# Substitutions in a minibinder against a syntaxin-8-like protein

The target is a syntaxin-8-like protein from Neognathae.

Target sequence: PPLVRRLSLYDASCQIAQEIAEKIQERNRYQRNGESSAKLNVVIRSSLQNLREKIDQLKDLLLRAVSTHQVTQLEGDRRQNLVDDLLTRQKQLQASYKNEGPEPDMI

Starting minibinder: MSEEMKKKLDELADEIAKIAKKRGLKSRKQPFAYQEGYDVIRDIFPDESDAVINKIAAALYKRLRERIEKLEAEEAAAAS

Computed backbone of the complex, before any changes:
């Protein structure tokens, strides 16, 4: 969207989140086939940690931009919502990895 | 520790070391926190005691440390 003009870190974080979702689906296929997913679990866990670190960086950058008046309070609030949405997505992915999350296919 | 277990730990350590190399060996953030290694081992052996899981996880991290140190030595040699 237009309010995220040049935030390459945010775009990279969203891409990492999508990649994690895809790897979780691949992990689920291995488990349904009775195949070992240990290596894929390592990759997923490392990627979830990497995503969390990038979200923390986004929070820090936003705090600095607001506190040094580089953005208006209104723009700061909008960016905060985007970061919060990304954090929510990260938590959803972590729950999906544990097979306990509120993913859309819950029965 | 069985030979099959050693092979699995070597494979896991290799995978983690590849990730660490991609991110840069001198990153202050560990590519794989100890708790994550514990949880991966628990997924493989869900019924083992915490003491056994911790022992296996320690063996995994020993293997990882050896690989990281080797990669760091290779980078230092290449820089000299």

All structures and effects described here come from computation, and none has been measured experimentally.

## Helices 1 and 2 of the binder

The first variant combines Ile19Met and Arg23His in binder helix 1 with Asp43Glu in helix 2, and is predicted to be deleterious. Neither it nor the starting sequence has a reliable modelled position on the target, so contacts cannot explain the difference. The starting sequence remains the working design.

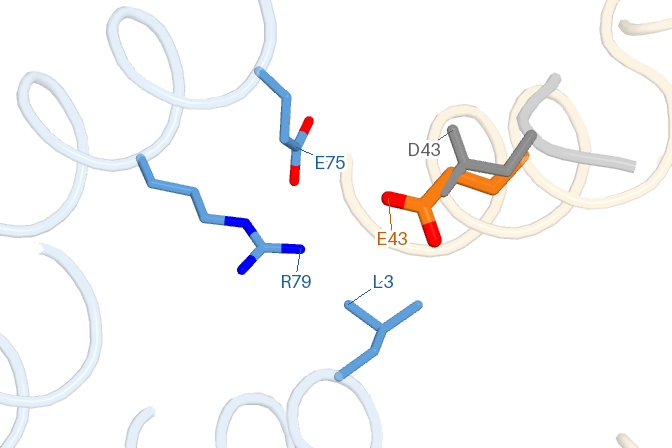
Asp43Glu near target Leu3, Glu75 and Arg79, with the old binder laid onto the new pose; close-ups show the old side chain in gray, the new one in orange and target residues in blue. These views use one predicted model apiece and draw its polar contacts as dashes; the text goes by what most predictions agree on, which may be fewer bonds.

Ile19Met in helix 1, now with Asp39Ser and Ile44Glu in helix 2, is also expected to hurt. The variant removes an acid at one position and adds one at another, but its placement stays uncertain and no contact can be assigned to either change. It is set aside.

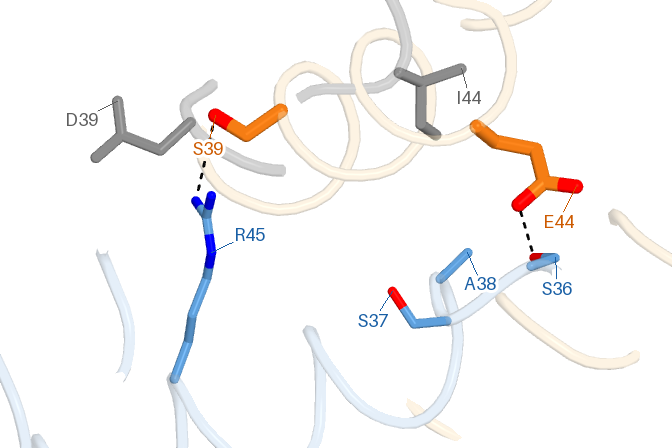
Ile44Glu and Asp39Ser with target Ser36, Ser37, Ala38 and Arg45.

Glu11Pro and Arg23Phe in helix 1, together with Phe32Trp in helix 2, are predicted to impair binding. Proline tends to disrupt helices, which may contribute, but there is again no dependable model of the complex. None of these is kept.

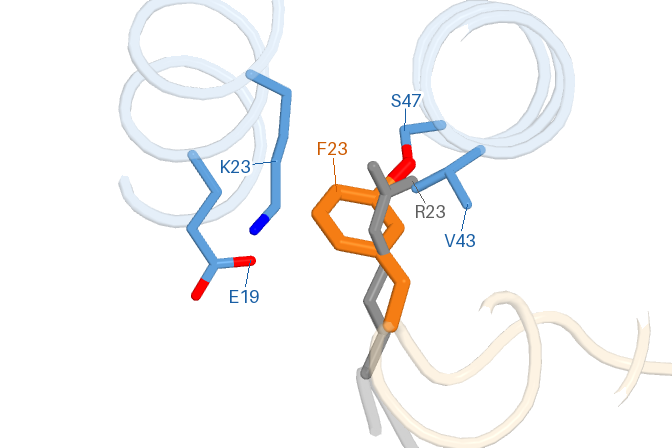
Arg23Phe near target Glu19, Lys23, Val43 and Ser47, with the old binder laid onto the new pose.

Gln30Leu, Glu36Leu and Ile44Glu, all in helix 2, are predicted to be beneficial. The binder now takes up a defined position. Its Leu36 rests against target Val42 and Arg45, its Glu44 forms a hydrogen bond with target loop residue Ser36, and its Leu30 makes no lasting contact. Leucine plausibly suits the nonpolar valine better than glutamate does, although no substitution is isolated here, and Ile44Glu did not settle the complex in its earlier combination. This variant becomes the working design.

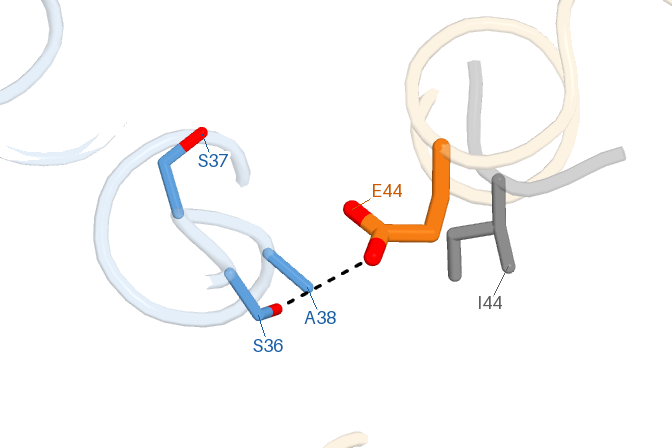
Ile44Glu beside target Ser36, Ser37 and Ala38.

## The surface around target Val42 and Arg45

With Asp43Glu alone in helix 2, the modelled interaction gets stronger. The aspartate already forms a salt bridge with target Arg45 and both hydrogen-bonds to and lies against target Tyr97. Glutamate preserves all of this and also packs against Arg45, while binder Glu15 shifts from target Val42 to Val43. The extra methylene probably lets the same charge fit more closely. Glu43 is carried forward.

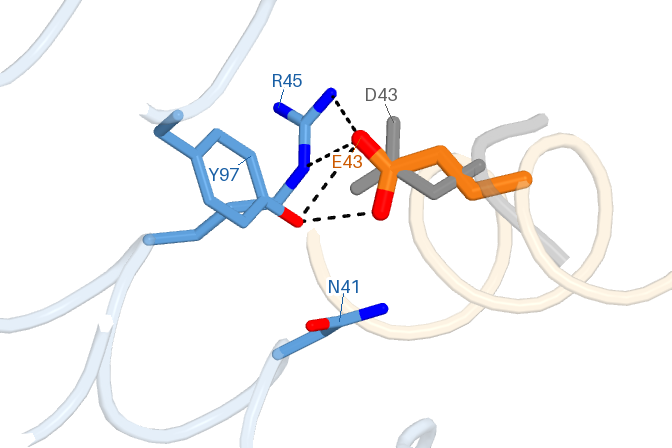
Asp43Glu with target Asn41, Arg45 and Tyr97.

Ile16Met, in helix 1, is predicted to bind more weakly. Both side chains touch target Val42, and binder Glu43 even gains a hydrogen bond to target Asn41, so the contacts do not account for the loss. The branched, less flexible isoleucine may simply fit the valine better, and it is retained.

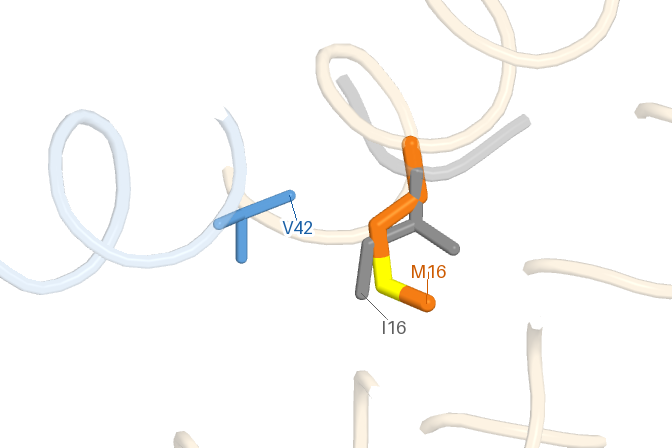
Ile16Met next to target Val42.

Glu15Trp in helix 1, with Glu43Lys and Glu44Arg in helix 2, is predicted to be strongly deleterious. The complex can no longer be modelled reliably. In the working design, Glu15 lies against target Lys39 and Val43, Glu43 pairs with target Arg45, and Glu44 meets target Ser36 and Ala38. Charge reversal beside Arg45 is a likely cause, though the bulky tryptophan or the new arginine could also contribute. The variant is dropped.

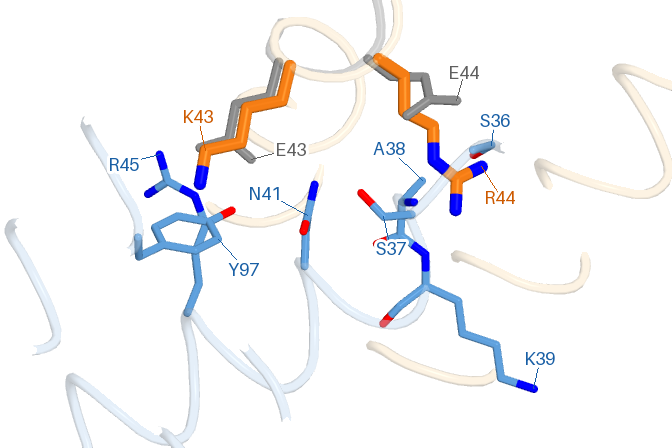
Glu43Lys and Glu44Arg near target Ser36, Ala38, Arg45 and Tyr97, with the variant laid onto the earlier design's pose.

## Helix 1 along target Lys39 to Glu53

Glu15Gln by itself is predicted to impair binding severely. Glutamine has nearly the shape of the glutamate that lies against target Lys39 and Val43, yet the binder loses its defined placement. Glu15 forms no salt bridge in the model, and its contacts do not explain so large an effect. The working design is unchanged.

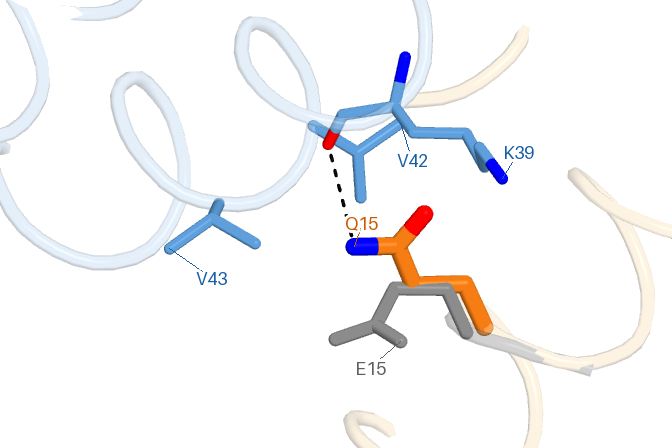
Glu15Gln with target Lys39, Val42 and Val43.

Glu15Ala, Ile19Met and Arg23His, all in helix 1, are predicted to improve binding. Binder Ala15 touches target Val42 in place of Lys39 and Val43. Met19 keeps the isoleucine's contacts with target Val43 and Ser46 but leaves Val42. His23 gives up the arginine's salt bridge to target Glu53, instead hydrogen-bonding to target Ser46 and packing against it and Asn50. Elsewhere, binder Phe32 gains contact with target Gln49, and binder Glu43 hydrogen-bonds to target Asn41.

The smaller residues at 15 and 23 may let the helix settle more closely, but the benefit belongs to the set, and all three enter the working design. An acid at 15 is evidently dispensable in this setting. Ile19Met, Arg23His and Asp43Glu also made up the first variant, so their value appears to depend on the surrounding sequence.

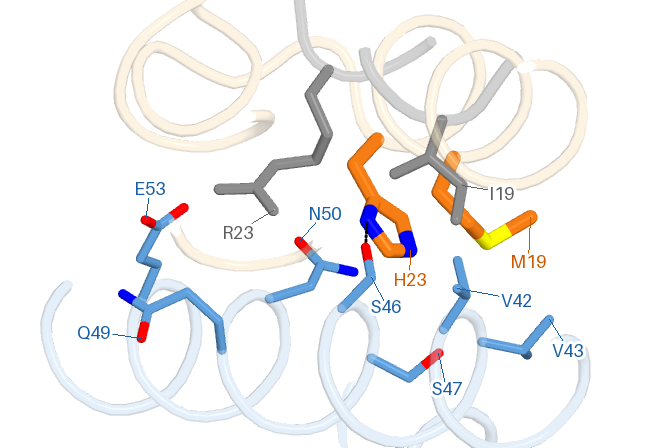
Arg23His and Ile19Met with target Val42, Val43, Ser46, Asn50 and Glu53.

## Both helices against target Ala38 to Arg45

Asp39Ser, in helix 2, is expected to hurt considerably. Serine still touches target Arg45 but cannot form the aspartate's salt bridge, and binder Glu44 loses contact with target Ala38. Because the substitution is made alone, it suggests that Arg45 needs a negative partner at 39 even with Glu43 present. Asp39 stays.

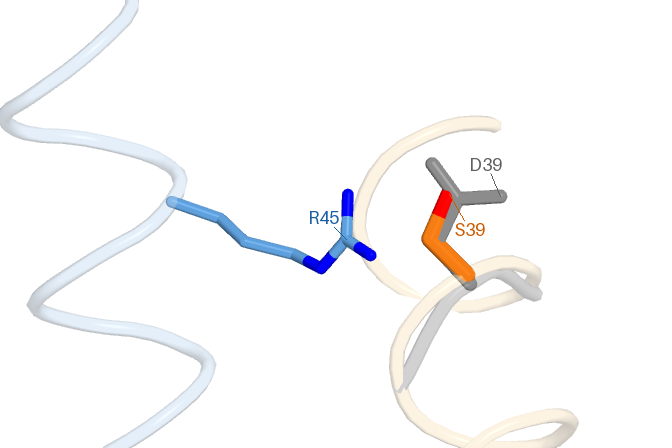
Asp39Ser beside target Arg45.

Lys8Val and Ile16Met in helix 1, plus Gln35Glu in helix 2, make the modelled interaction much weaker. No trustworthy arrangement remains. Binder Lys8 only grazes target Ser36, Gln35 has no consistent partner, and Ile16 contacts target Val42. Ile16Met was unfavorable before, but these sparse contacts do not explain the size of the loss. None is adopted.

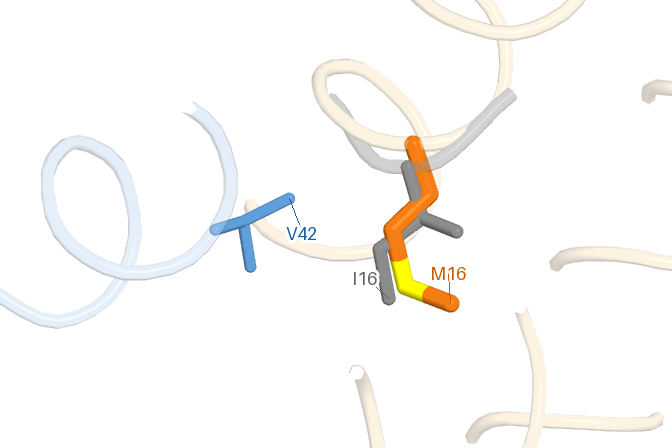
Ile16Met against target Val42.

A variant with Lys8Arg and Leu12Phe in helix 1 and Glu43Val in helix 2 is predicted to bind far more weakly. Its position on the target is unresolved. Valine cannot reproduce the salt bridge from Glu43 to target Arg45 or the hydrogen bonds to target Asn41 and Tyr97. Phenylalanine may also crowd target Ala38 and Lys39, where Leu12 sits, whereas the change at peripheral position 8 is conservative. The working design stands.

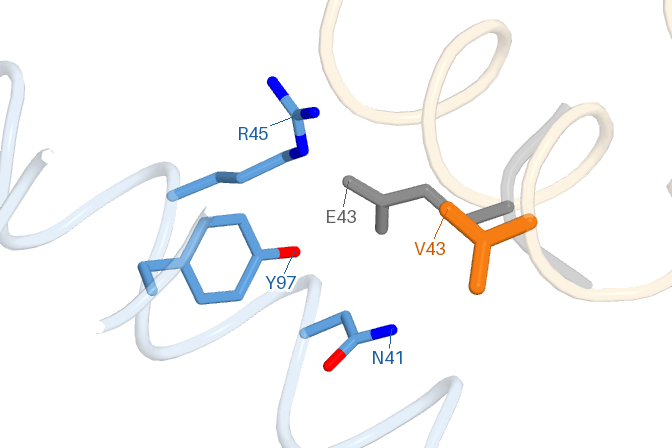
Glu43Val near target Asn41, Arg45 and Tyr97, with the variant laid onto the earlier design's pose.

Leu12Tyr in helix 1, with Asp39Tyr and Glu43Arg in helix 2, is predicted to be highly deleterious. The binder no longer docks in a defined way. Both acids that pair with target Arg45 are gone, and one is replaced by a like charge that would probably repel it. The larger ring at 12 may add to the damage. The variant is discarded.

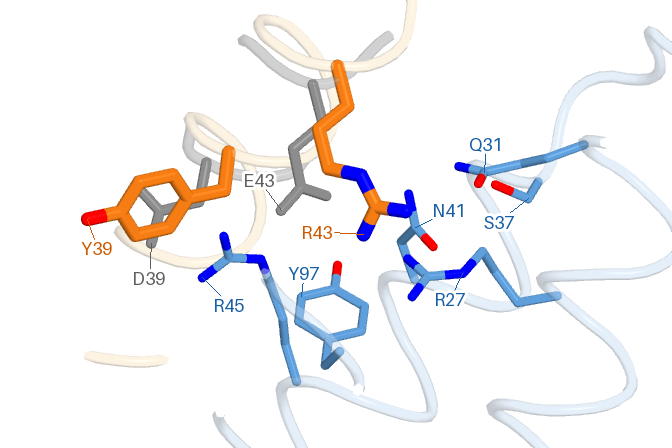
Glu43Arg and Asp39Tyr near target Asn41, Arg45 and Tyr97, with the variant laid onto the earlier design's pose.

Leu12Tyr, Ile16Gln and Met19Val, along one face of helix 1, are expected to hurt badly. The model gives no dependable placement. The original side chains form a nonpolar strip: Leu12 on target Ala38 and Lys39, Ile16 on Val42, and Met19 on Val43 and Ser46. Making these residues bulkier, more polar and shorter, respectively, probably spoils the fit, so the strip is left as it is.

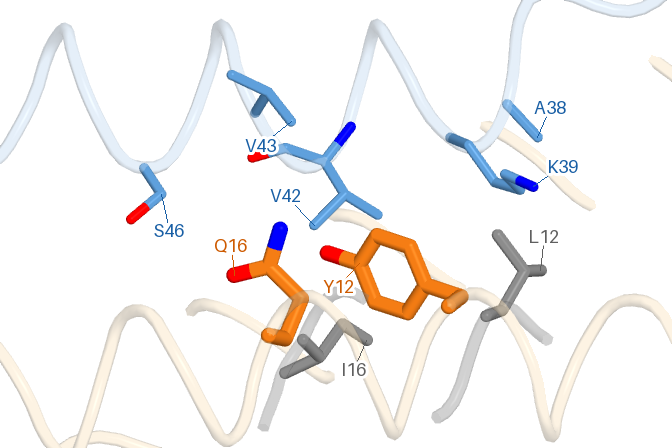
Leu12Tyr and Ile16Gln near target Ala38, Lys39, Val42 and Val43, with the variant laid onto the earlier design's pose.

## The interface center and its edges

Glu11His in helix 1, Ser27Tyr in the following loop and Leu36Tyr in helix 2 are predicted to impair binding greatly. The complex becomes uncertain. Binder Glu11 only brushes target Lys39 and Ser27 has no stable contact, whereas Leu36 nestles against target Val42 and Arg45. An oversized tyrosine at 36 is therefore the most plausible cause, though it is not tested alone. None is carried forward.

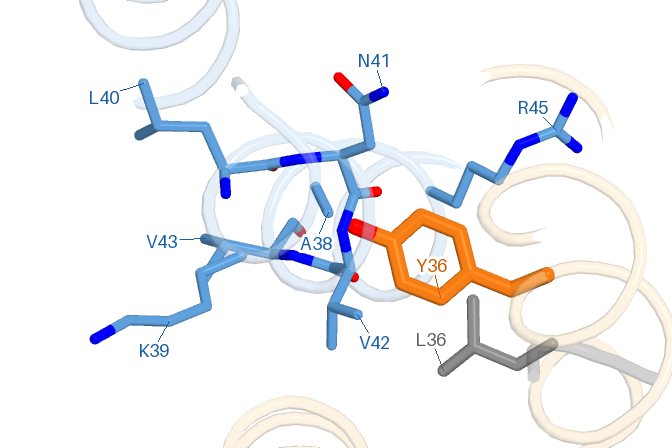
Leu36Tyr near target Asn41, Val42 and Arg45, with the variant laid onto the earlier design's pose.

With Leu12Met and Met19His in helix 1 and Phe32Tyr in helix 2, the modelled interaction gets far weaker. No well-defined complex results. Histidine puts a polar ring where Met19 meets target Val43 and Ser46, tyrosine adds a hydroxyl where Phe32 meets target Ser46 and Gln49, and methionine reshapes the contact with target Ala38 and Lys39. Any of these could disturb the packing, and none is kept.

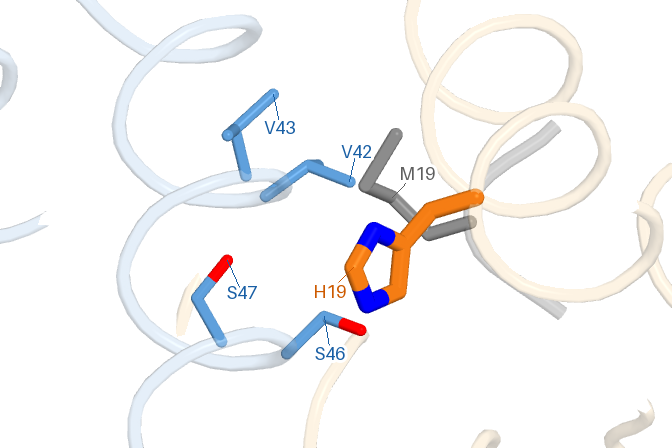
Met19His near target Val42, Val43, Ser46 and Ser47, with the variant laid onto the earlier design's pose.

Val40Glu, Glu43Lys and Glu44Met, all in helix 2, are predicted to be severely deleterious. The binder again lacks a reliable position. Val40 is tucked against target Ala38, Asn41 and Val42, where a charge is likely to be costly. Lysine at 43 would bring a positive charge toward target Arg45, and methionine cannot replace the hydrogen bond from Glu44 to target Ser36. The working design is retained.

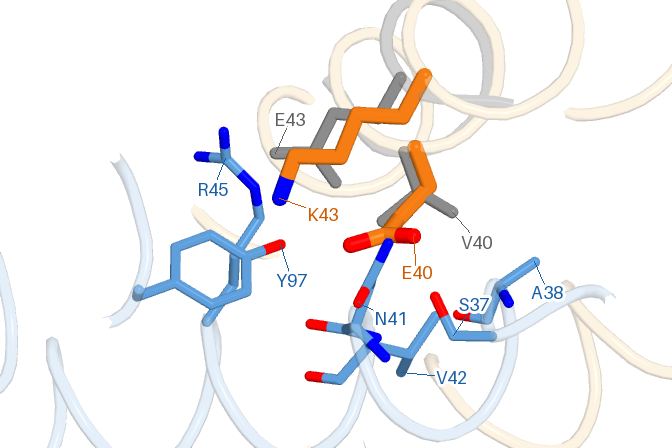
Val40Glu and Glu43Lys near target Ala38, Asn41, Val42, Arg45 and Tyr97, with the variant laid onto the earlier design's pose.

Leu12Asn in helix 1, Leu25Asn in the loop and Glu44Leu in helix 2 are predicted to bind much more weakly. The placement is once more indeterminate. Asparagine offers less nonpolar surface than Leu12 to target Ala38 and Lys39, and leucine at 44 cannot hydrogen-bond to target Ser36. Leu25 makes only glancing contact with target Glu53, so any effect there may be indirect. This variant is also dropped.

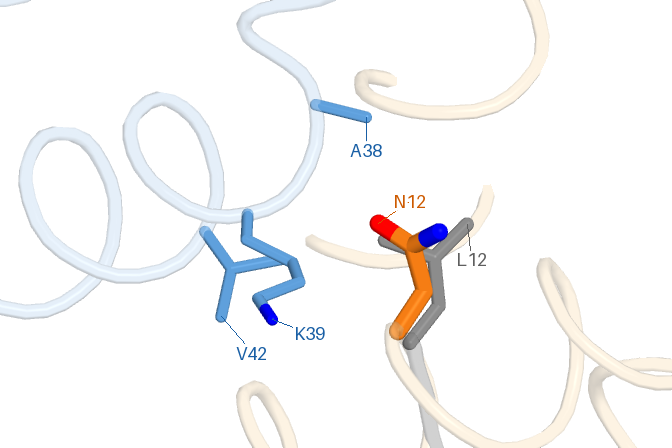
Leu12Asn near target Ala38, Lys39 and Val42, with the variant laid onto the earlier design's pose.

## What the target favors

The best design overall carries Glu15Ala, Ile19Met, Arg23His, Gln30Leu, Glu36Leu, Asp43Glu and Ile44Glu. It has a confidently modelled interface and is predicted to bind far more tightly than the starting sequence.

Its sequence is: MSEEMKKKLDELADAIAKMAKKHGLKSRKLPFAYQLGYDVIREEFPDESDAVINKIAAALYKRLRERIEKLEAEEAAAAS

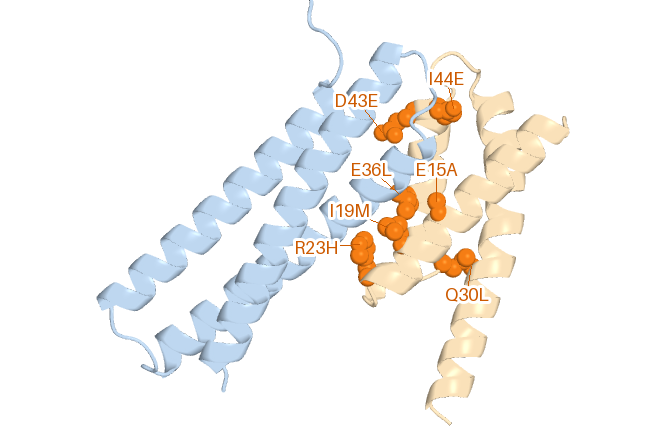
The whole final complex, with the target in pale blue, the binder in pale orange and the side chains that differ from the start as orange spheres.

The predictions favor two acids facing target Arg45: binder Asp39 and Glu43, the latter also hydrogen-bonding to target Asn41 and Tyr97. Single substitutions support keeping the charge at 39 and choosing glutamate over aspartate at 43.

Beside these, the models favor aliphatic side chains over target Ala38, Lys39, Val42 and Val43, supplied by binder Leu12, Ala15, Ile16, Met19, Leu36 and Val40. Isoleucine is preferred to methionine at 16. At one end of the site, binder His23 hydrogen-bonds to target Ser46, with Phe32 packed against Ser46 and Gln49. At the other, binder Glu44 hydrogen-bonds to target Ser36. These preferences, apart from that at 16, rest mostly on combined substitutions and are less certain.

The predictions argue against removing or reversing the charges near target Arg45, placing glutamine at binder position 15, putting aromatic rings at 12 or 36, and introducing polar or charged groups at 12, 16, 19 or 40.